# Designing a minibinder against a Balneolaceae four-helix bundle

The target is a four-helix bundle protein from Balneolaceae, possibly one domain of a longer chain: MHNYKELSVWNKSVSLATDIYASTKTFPGIEKFGITSQIRRSTVSISSNIAEGAGRFGKKEFRHFLNIAYGSSFELETQLIISKNLDYLSELQFNQLTEDLITIQKMLYKLIKSLN

The starting binder is a 63-residue miniprotein: MTERERAELFDKYMEAFLEKALNGKDTSEILEKIVEDLPDLSGESFFEKFDEFYEKHGDKYFN

In silico complex, binder last:
């Protein structure tokens, strides 16, 4: 383990992924290979890139993968907005998922900044 | 290690992670095992394995 901050953001990203899978379970079947697949891929990309970066030696490599995770977090945010506008997510679901996502974005930004 | 063996190991570690996390226990050891034992897990491979984990364990961990 590299440090506590790395573990904390990864833990939160996996928890968010489980919440997104649960929330998208009720999306219309027509979206199975559409936005349902896209949103699930985006949320898991955050977790996978944090883990891959944590397995590397060197700040540059870790920062690189954290930047990819950070980009995926904004892709996910856009997909959540689209899902809300399509009425696939309730206002409550959207607010809760977005609050958790923003927390992860802030943690990623701080971690990236600390690695120069 | 075969892809089947990698998938089985991922499933084992993710289940252990969620068991600890849902019970308020420390998960740092499990993350270290994932990083150490599955270091080359690409984003696509990670997604496929996580999606398979959901299909298998969704009722238990994805409320």
């Amino acid at each position: 383990m590299h440090n506590y901050k790395e573990l904390s953001v990864w833990n939160k990203s996996v928890s968010l992924a489980t919440d997104i899978y649960a929330s998208t379970k009720t999306f219309p079947g027509i979206e199975k290979f559409g936005i349902t697949s896209q949103i699930r891929r985006s949320t898991v990309s955050i977790s996978s890139n944090i883990a891959e970066g944590a397995g590397r030696f060197g700040k540059k490599e870790f920062r690189h993968f954290l930047n990819i995770a950070y980009g995926s977090s904004f892709e996910l945010e856009t997909q959540l907005i689209i899902s809300k506008n399509l009425d696939y997510l309730s206002e409550l679901q959207f607010n809760q998922l977005t609050e958790d996502l923003i927390t992860i974005q802030k943690m990623l930004y701080k971690l990236i900044k600390s690695l120069n | 290690m075969t892809e089947r063996e990698r998938a089985e190991l991922f499933d084992k570690y993710m289940e252990a992670f969620l068991e600890k996390a849902l019970n308020g226990k420390d998960t740092s050891e499990i993350l270290e095992k994932i990083v150490e034992d599955l270091p080359d897990l690409s984003g696509e491979s990670f997604f496929e394995k996580f999606d398979e984990f959901y299909e298998k364990h969704g009722d238990k961990y994805f409320n």

The site is a mostly helical surface. Binder helices 1 and 2 meet the target around Leu7, Trp10, Asn11, Val14 and Ala54, while helix 3 lies against the target's Tyr21 and the stretch from Arg40 to Ser48. All structures and binding effects here are computed, not measured.

Every substitution is in the binder, and the contact partners named are target residues. Each variant is compared with the working design, the best so far.

1. Valine in place of Leu31 and isoleucine in place of Leu41 give lower predicted affinity. Leu31 packs against the target's Leu7 and Trp10, while Leu41 only grazes Glu52. Both replacements branch close to the backbone, which may alter their fit, but the variant has no reliable pose to inspect.

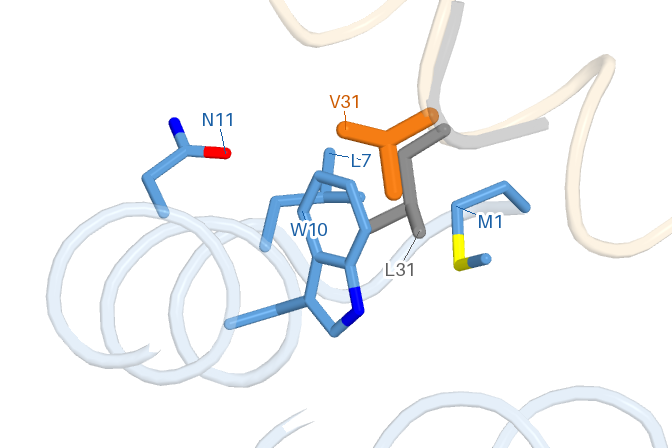
Valine in place of Leu31 near Leu7, Trp10 and Asn11, with the old side chain gray, the new one orange and target residues blue. Throughout, dashed lines are the polar contacts of just the one model drawn; some don't hold up in repeat predictions, and the text doesn't count them.

2. With alanine in place of Thr27 and methionine in place of Tyr54, predicted affinity is lower. Alanine cannot make threonine's hydrogen bond to the target's Asn11, and methionine offers Tyr21 no ring to rest against. Either loss could matter, though the new contacts are uncertain.

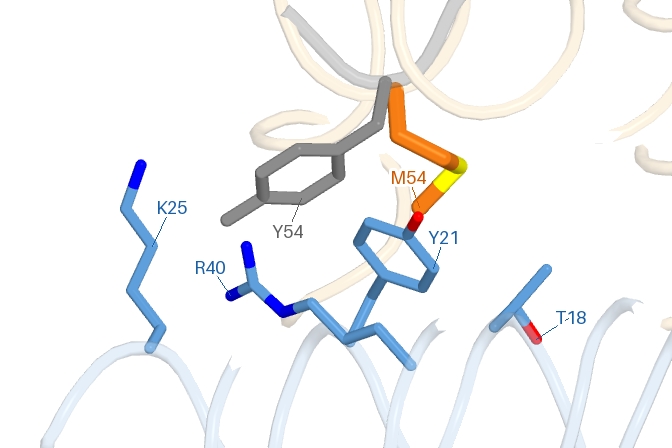
Methionine in place of Tyr54, with the target's Tyr21, Lys25 and Arg40.

3. Tyrosine in place of Ser42, together with glutamine in place of Phe46, lowers predicted affinity. Ser42 hardly reaches the target's Glu52, but Phe46 covers Val44, Ser47 and Ser48. No clear binding mode emerges, perhaps because a polar amide fills that space poorly.

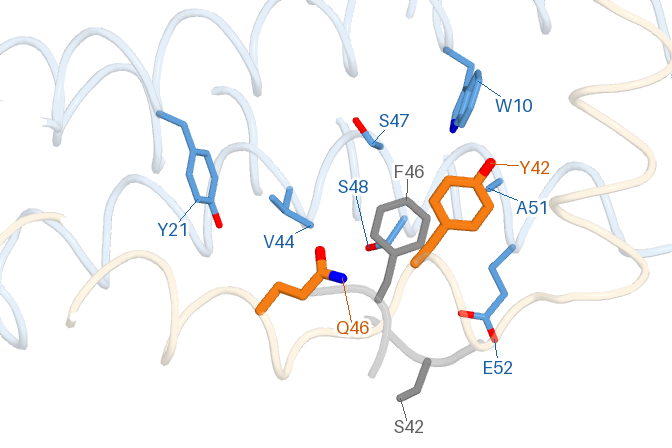
Glutamine in place of Phe46 and tyrosine in place of Ser42, overlaid on the earlier pose near the target's Val44, Ser48 and Glu52.

4. Methionine in place of Phe17 and aspartate in place of Leu31 bring predicted affinity down. Both original residues lie against the target's Trp10, and Phe17 also meets Asn11 and Val14. Removing a ring and adding a charge beside this greasy patch could each be costly, but the variant's placement is unresolved.

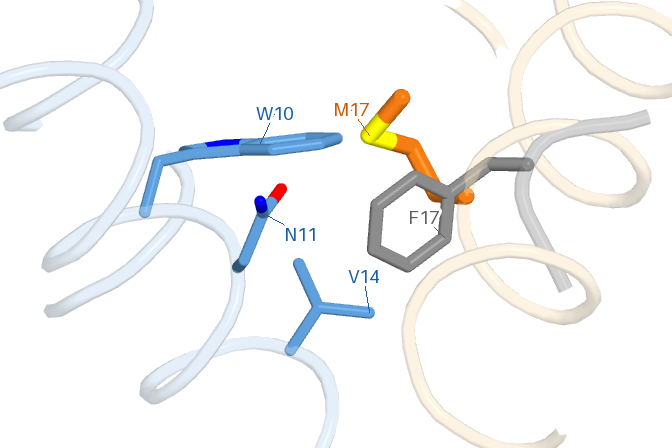
Methionine in place of Phe17, overlaid on the earlier pose beside the target's Trp10, Asn11 and Val14.

5. Predicted affinity is lower with tyrosine in place of Phe17 and isoleucine in place of Val35. One adds a hydroxyl to the ring facing the target's Trp10 and Val14, and the other adds a carbon beside Ala54. Without a dependable pose, the contacts do not explain the result.

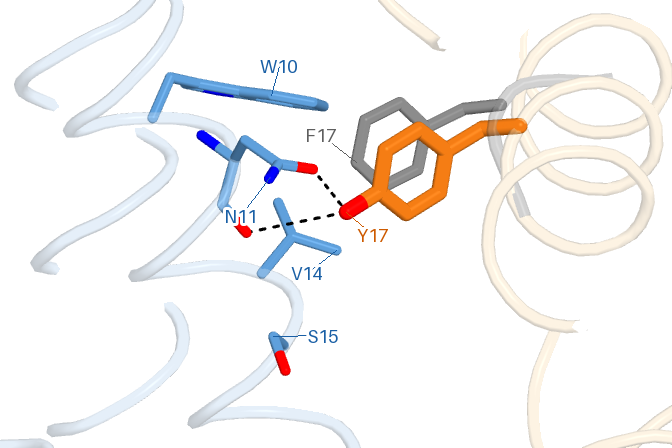
Tyrosine in place of Phe17, with the target's Trp10, Asn11 and Val14.

6. Serine in place of Leu31 and glutamate in place of Gly43 give higher predicted affinity. Ser31 still touches the target's Trp10 and adds a hydrogen bond to Asn11, though both it and binder Ser28 lose contact with Leu7. Its small, neutral hydroxyl may suit this spot better than valine or aspartate. Gly43 only skims Ser48 and Glu52, whereas Glu43 packs against Ser45 and hydrogen-bonds to Ser45 and Asn49. The new polar contacts plausibly outweigh the lost packing, and both substitutions enter the working design.

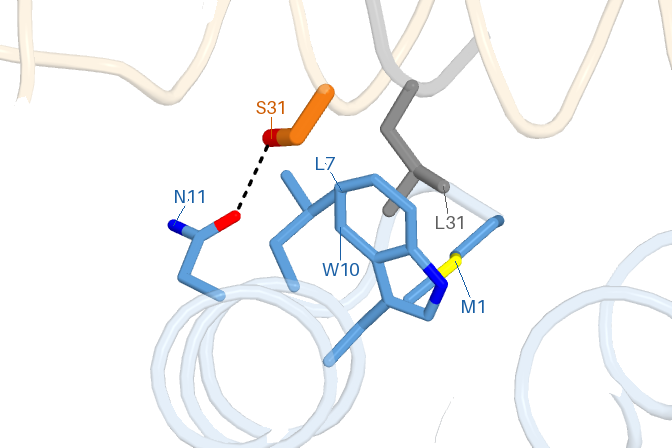
Serine in place of Leu31, with the target's Leu7, Trp10 and Asn11.

7. Glutamine in place of Phe47 and tyrosine in place of Phe62 make predicted affinity much lower. Phe47 rests on the target's Arg40, Arg41 and Val44, and Phe62 on Thr18 and Tyr21. An aromatic face suits the long arginine side chains, so losing it is a possible cause, though the new arrangement is unclear.

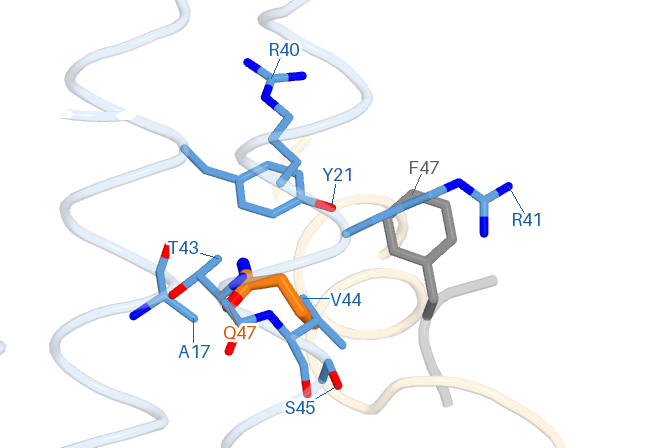
Glutamine in place of Phe47, overlaid on the earlier pose near the target's Arg40, Arg41 and Val44.

8. Pairing tyrosine in place of Phe46 with glutamine in place of Phe47 gives much lower predicted affinity. Both phenylalanines pack on the target's Val44, and the variant finds no convincing pose. A second steep drop with Gln47 casts suspicion on it, although a hydroxyl at 46 could also hurt.

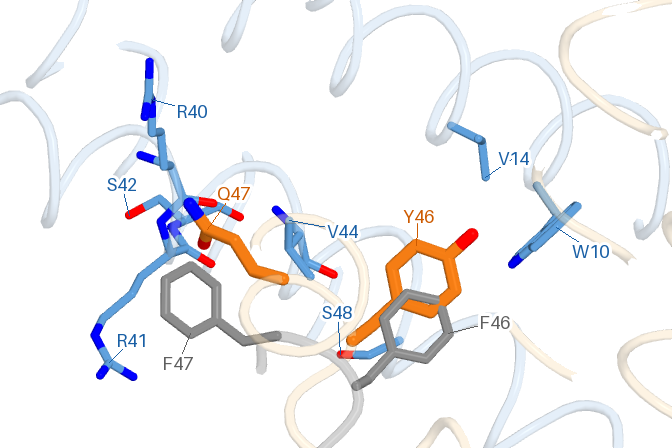
Tyrosine in place of Phe46 and glutamine in place of Phe47, overlaid on the earlier pose around the target's Arg41, Val44 and Ser48.

9. Predicted affinity is far lower with leucine in place of Glu43 and glutamine in place of Asp59. Leucine cannot supply glutamate's hydrogen bonds to the target's Ser45 and Asn49, while Asp59 has no lasting contact to lose. Position 43 is thus the likelier cause, though the complex is too uncertain to show it.

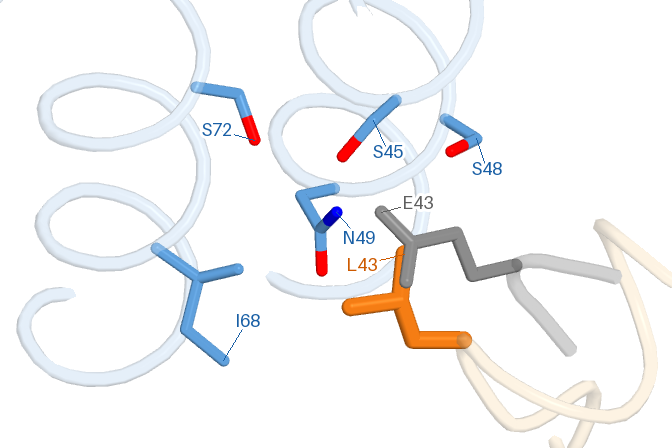
Leucine in place of Glu43, with the target's Ser45, Ser48 and Asn49.

10. Aspartate in place of Glu44 plus tyrosine in place of Phe47 lowers predicted affinity sharply. Glu44 forms a salt bridge with the target's Arg41, which the shorter aspartate may struggle to reach. Tyrosine keeps a ring for Arg40, Arg41 and Val44, but no trustworthy pose shows where it sits.

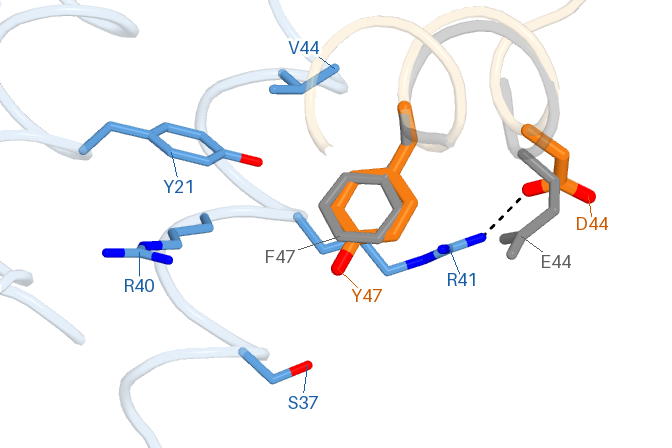
Tyrosine in place of Phe47 and aspartate in place of Glu44, with the target's Arg40, Arg41 and Val44.

11. With phenylalanine in place of Glu36 and aspartate in place of Glu43, predicted affinity is much lower. Glu36 lies against the target's His2, where a bulky ring may fit badly. Aspartate keeps the charge at 43 but may fall short of Ser45 and Asn49. The variant's own contacts cannot be established.

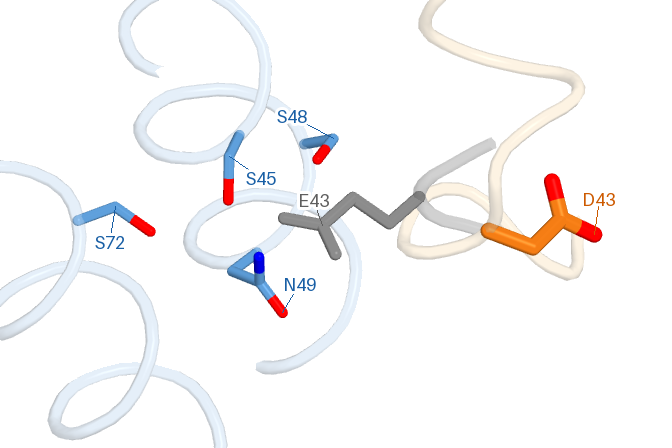
Aspartate in place of Glu43, with the target's Ser45, Ser48 and Asn49.

12. Isoleucine in place of Val35 and aspartate in place of Lys49 make predicted affinity much higher. Valine reaches only the target's Ala54, while isoleucine covers Ala51 too, as if filling spare room over these small side chains. Binder Leu41 now packs on Ala51 and Glu52, and Glu43 on Asn49. Neither residue at binder position 49 holds a steady contact, so any effect there is probably indirect. Both substitutions are kept. Ile35 also appears in variant 5, so that loss may reflect Tyr17 or the different background.

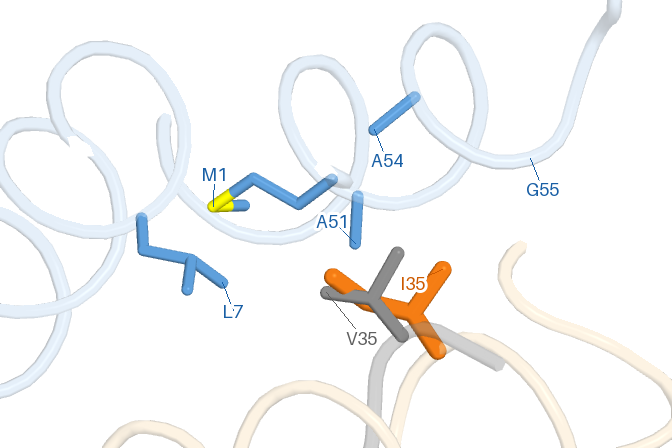
Isoleucine in place of Val35, with the target's Ala51, Ala54 and Gly55.

13. Tyrosine in place of Glu36 and isoleucine in place of Phe46 give far lower predicted affinity. Glu36 by now only brushes the target's His2. Tyr36 packs on Met1, His2 and Gly55 and hydrogen-bonds to the backbone of Met1 and Ala54, while binder Ile35 gains Trp10. Ile46 keeps Val44 and Ser48 but loses Ser47. Extra contacts at the edge apparently fail to offset losing a central ring, unless Tyr36 is itself a burden.

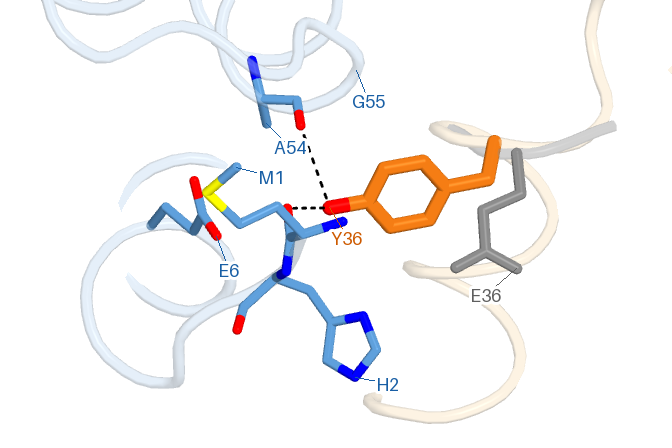
Tyrosine in place of Glu36, with the target's Met1, His2, Ala54 and Gly55.

14. Predicted affinity is much lower with arginine in place of Phe17 and isoleucine in place of Phe47. This puts a charge where a ring meets the target's Trp10 and Val14, and removes the ring over Arg40, Arg41 and Val44. Losing two anchors may be why no pose stands out.

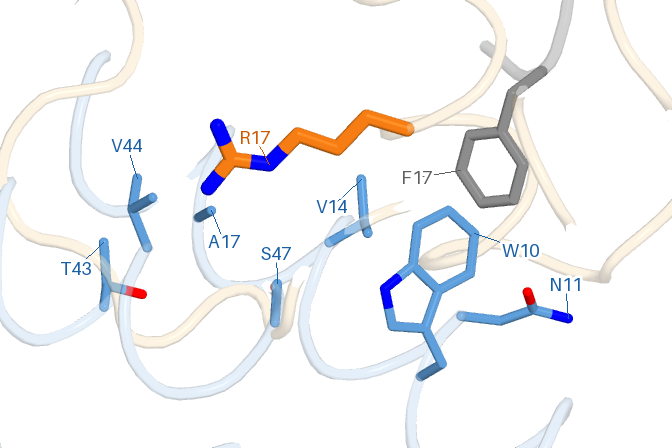
Arginine in place of Phe17, overlaid on the earlier pose near the target's Trp10, Asn11 and Val14.

15. Tyrosine in place of Phe47 and glutamate in place of Asp51 yield higher predicted affinity. Tyr47 preserves the packing on the target's Arg40, Arg41 and Val44. The longer Glu51 keeps the hydrogen bond to Tyr21 and now packs against it too. The target's Lys25 gains packing from binder Tyr54 and a hydrogen bond from the Gly58 backbone. Both substitutions join the working design. Since tyrosine is tolerated here, Asp44 becomes the stronger suspect in variant 10.

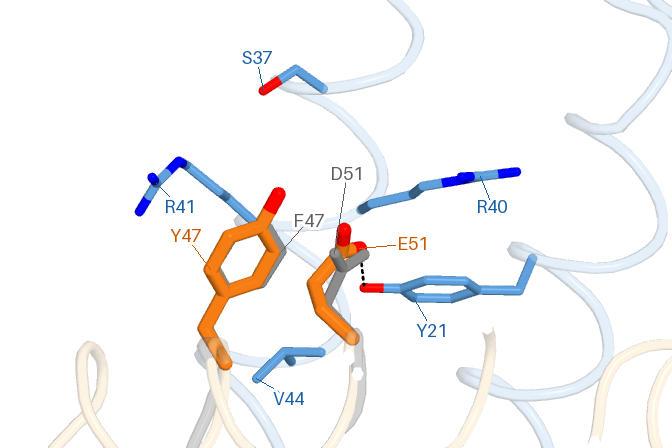
Tyrosine in place of Phe47 and glutamate in place of Asp51, with the target's Tyr21, Arg40, Arg41 and Val44.

16. Tryptophan in place of Glu32 and valine in place of Phe62 leave predicted affinity far lower. Glu32 scarcely meets the target's Met1 and Leu7, whereas Phe62 packs on Thr18 and Tyr21 and hydrogen-bonds to Lys25 through its backbone. Valine may cover too little, or tryptophan may crowd the edge, but no firm pose settles it.

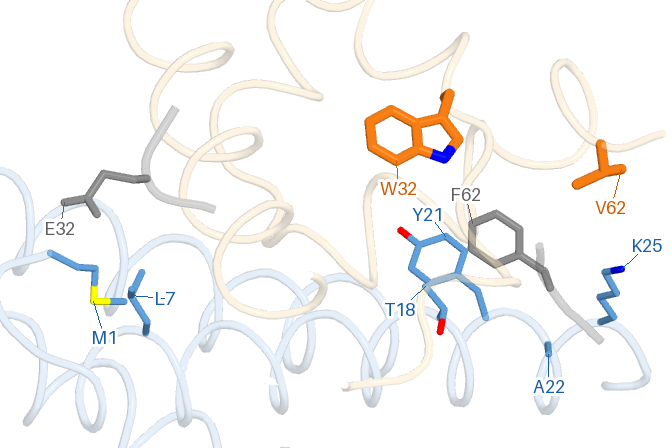
Tryptophan in place of Glu32 and valine in place of Phe62, overlaid on the earlier pose with the target's Met1, Leu7, Thr18 and Tyr21.

The best design overall is variant 15: MTERERAELFDKYMEAFLEKALNGKDTSEISEKIIEDLPDLSEESFYEDFEEFYEKHGDKYFN

It carries Ser31, Ile35, Glu43, Tyr47, Asp49 and Glu51. Its interface is confidently modelled, and its predicted affinity is much higher than at the start.

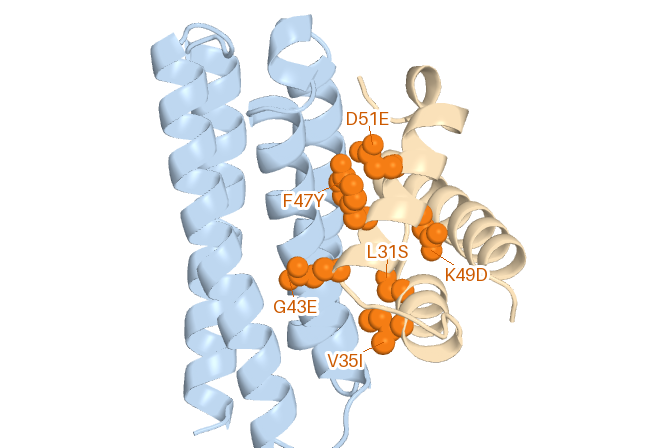
The final complex, with the target pale blue, the binder pale orange and side chains that differ from the start as orange spheres.

Substitutions always come in pairs here, so individual preferences remain inferences. The predictions favor an aromatic core on the binder: Phe17 against the target's Trp10 and Val14, Phe46 over Val44 to Ser48, and phenylalanine or tyrosine at 47 over Arg40 and Arg41. Binder Phe50, Tyr54 and Phe62 gather around the target's Tyr21, and Ile35 covers its Ala51 and Ala54.

Around that core, they favor polar side chains with the right reach: Thr27 and Ser31 for the target's Asn11, Glu43 for Ser45 and Asn49, Glu44 for Arg41, and Glu51 for Tyr21. They weigh against trading the core rings for non-aromatic side chains, shortening the glutamates at 43 and 44, and relying on bulky additions at 32 or 36 to make up for weakened contacts elsewhere.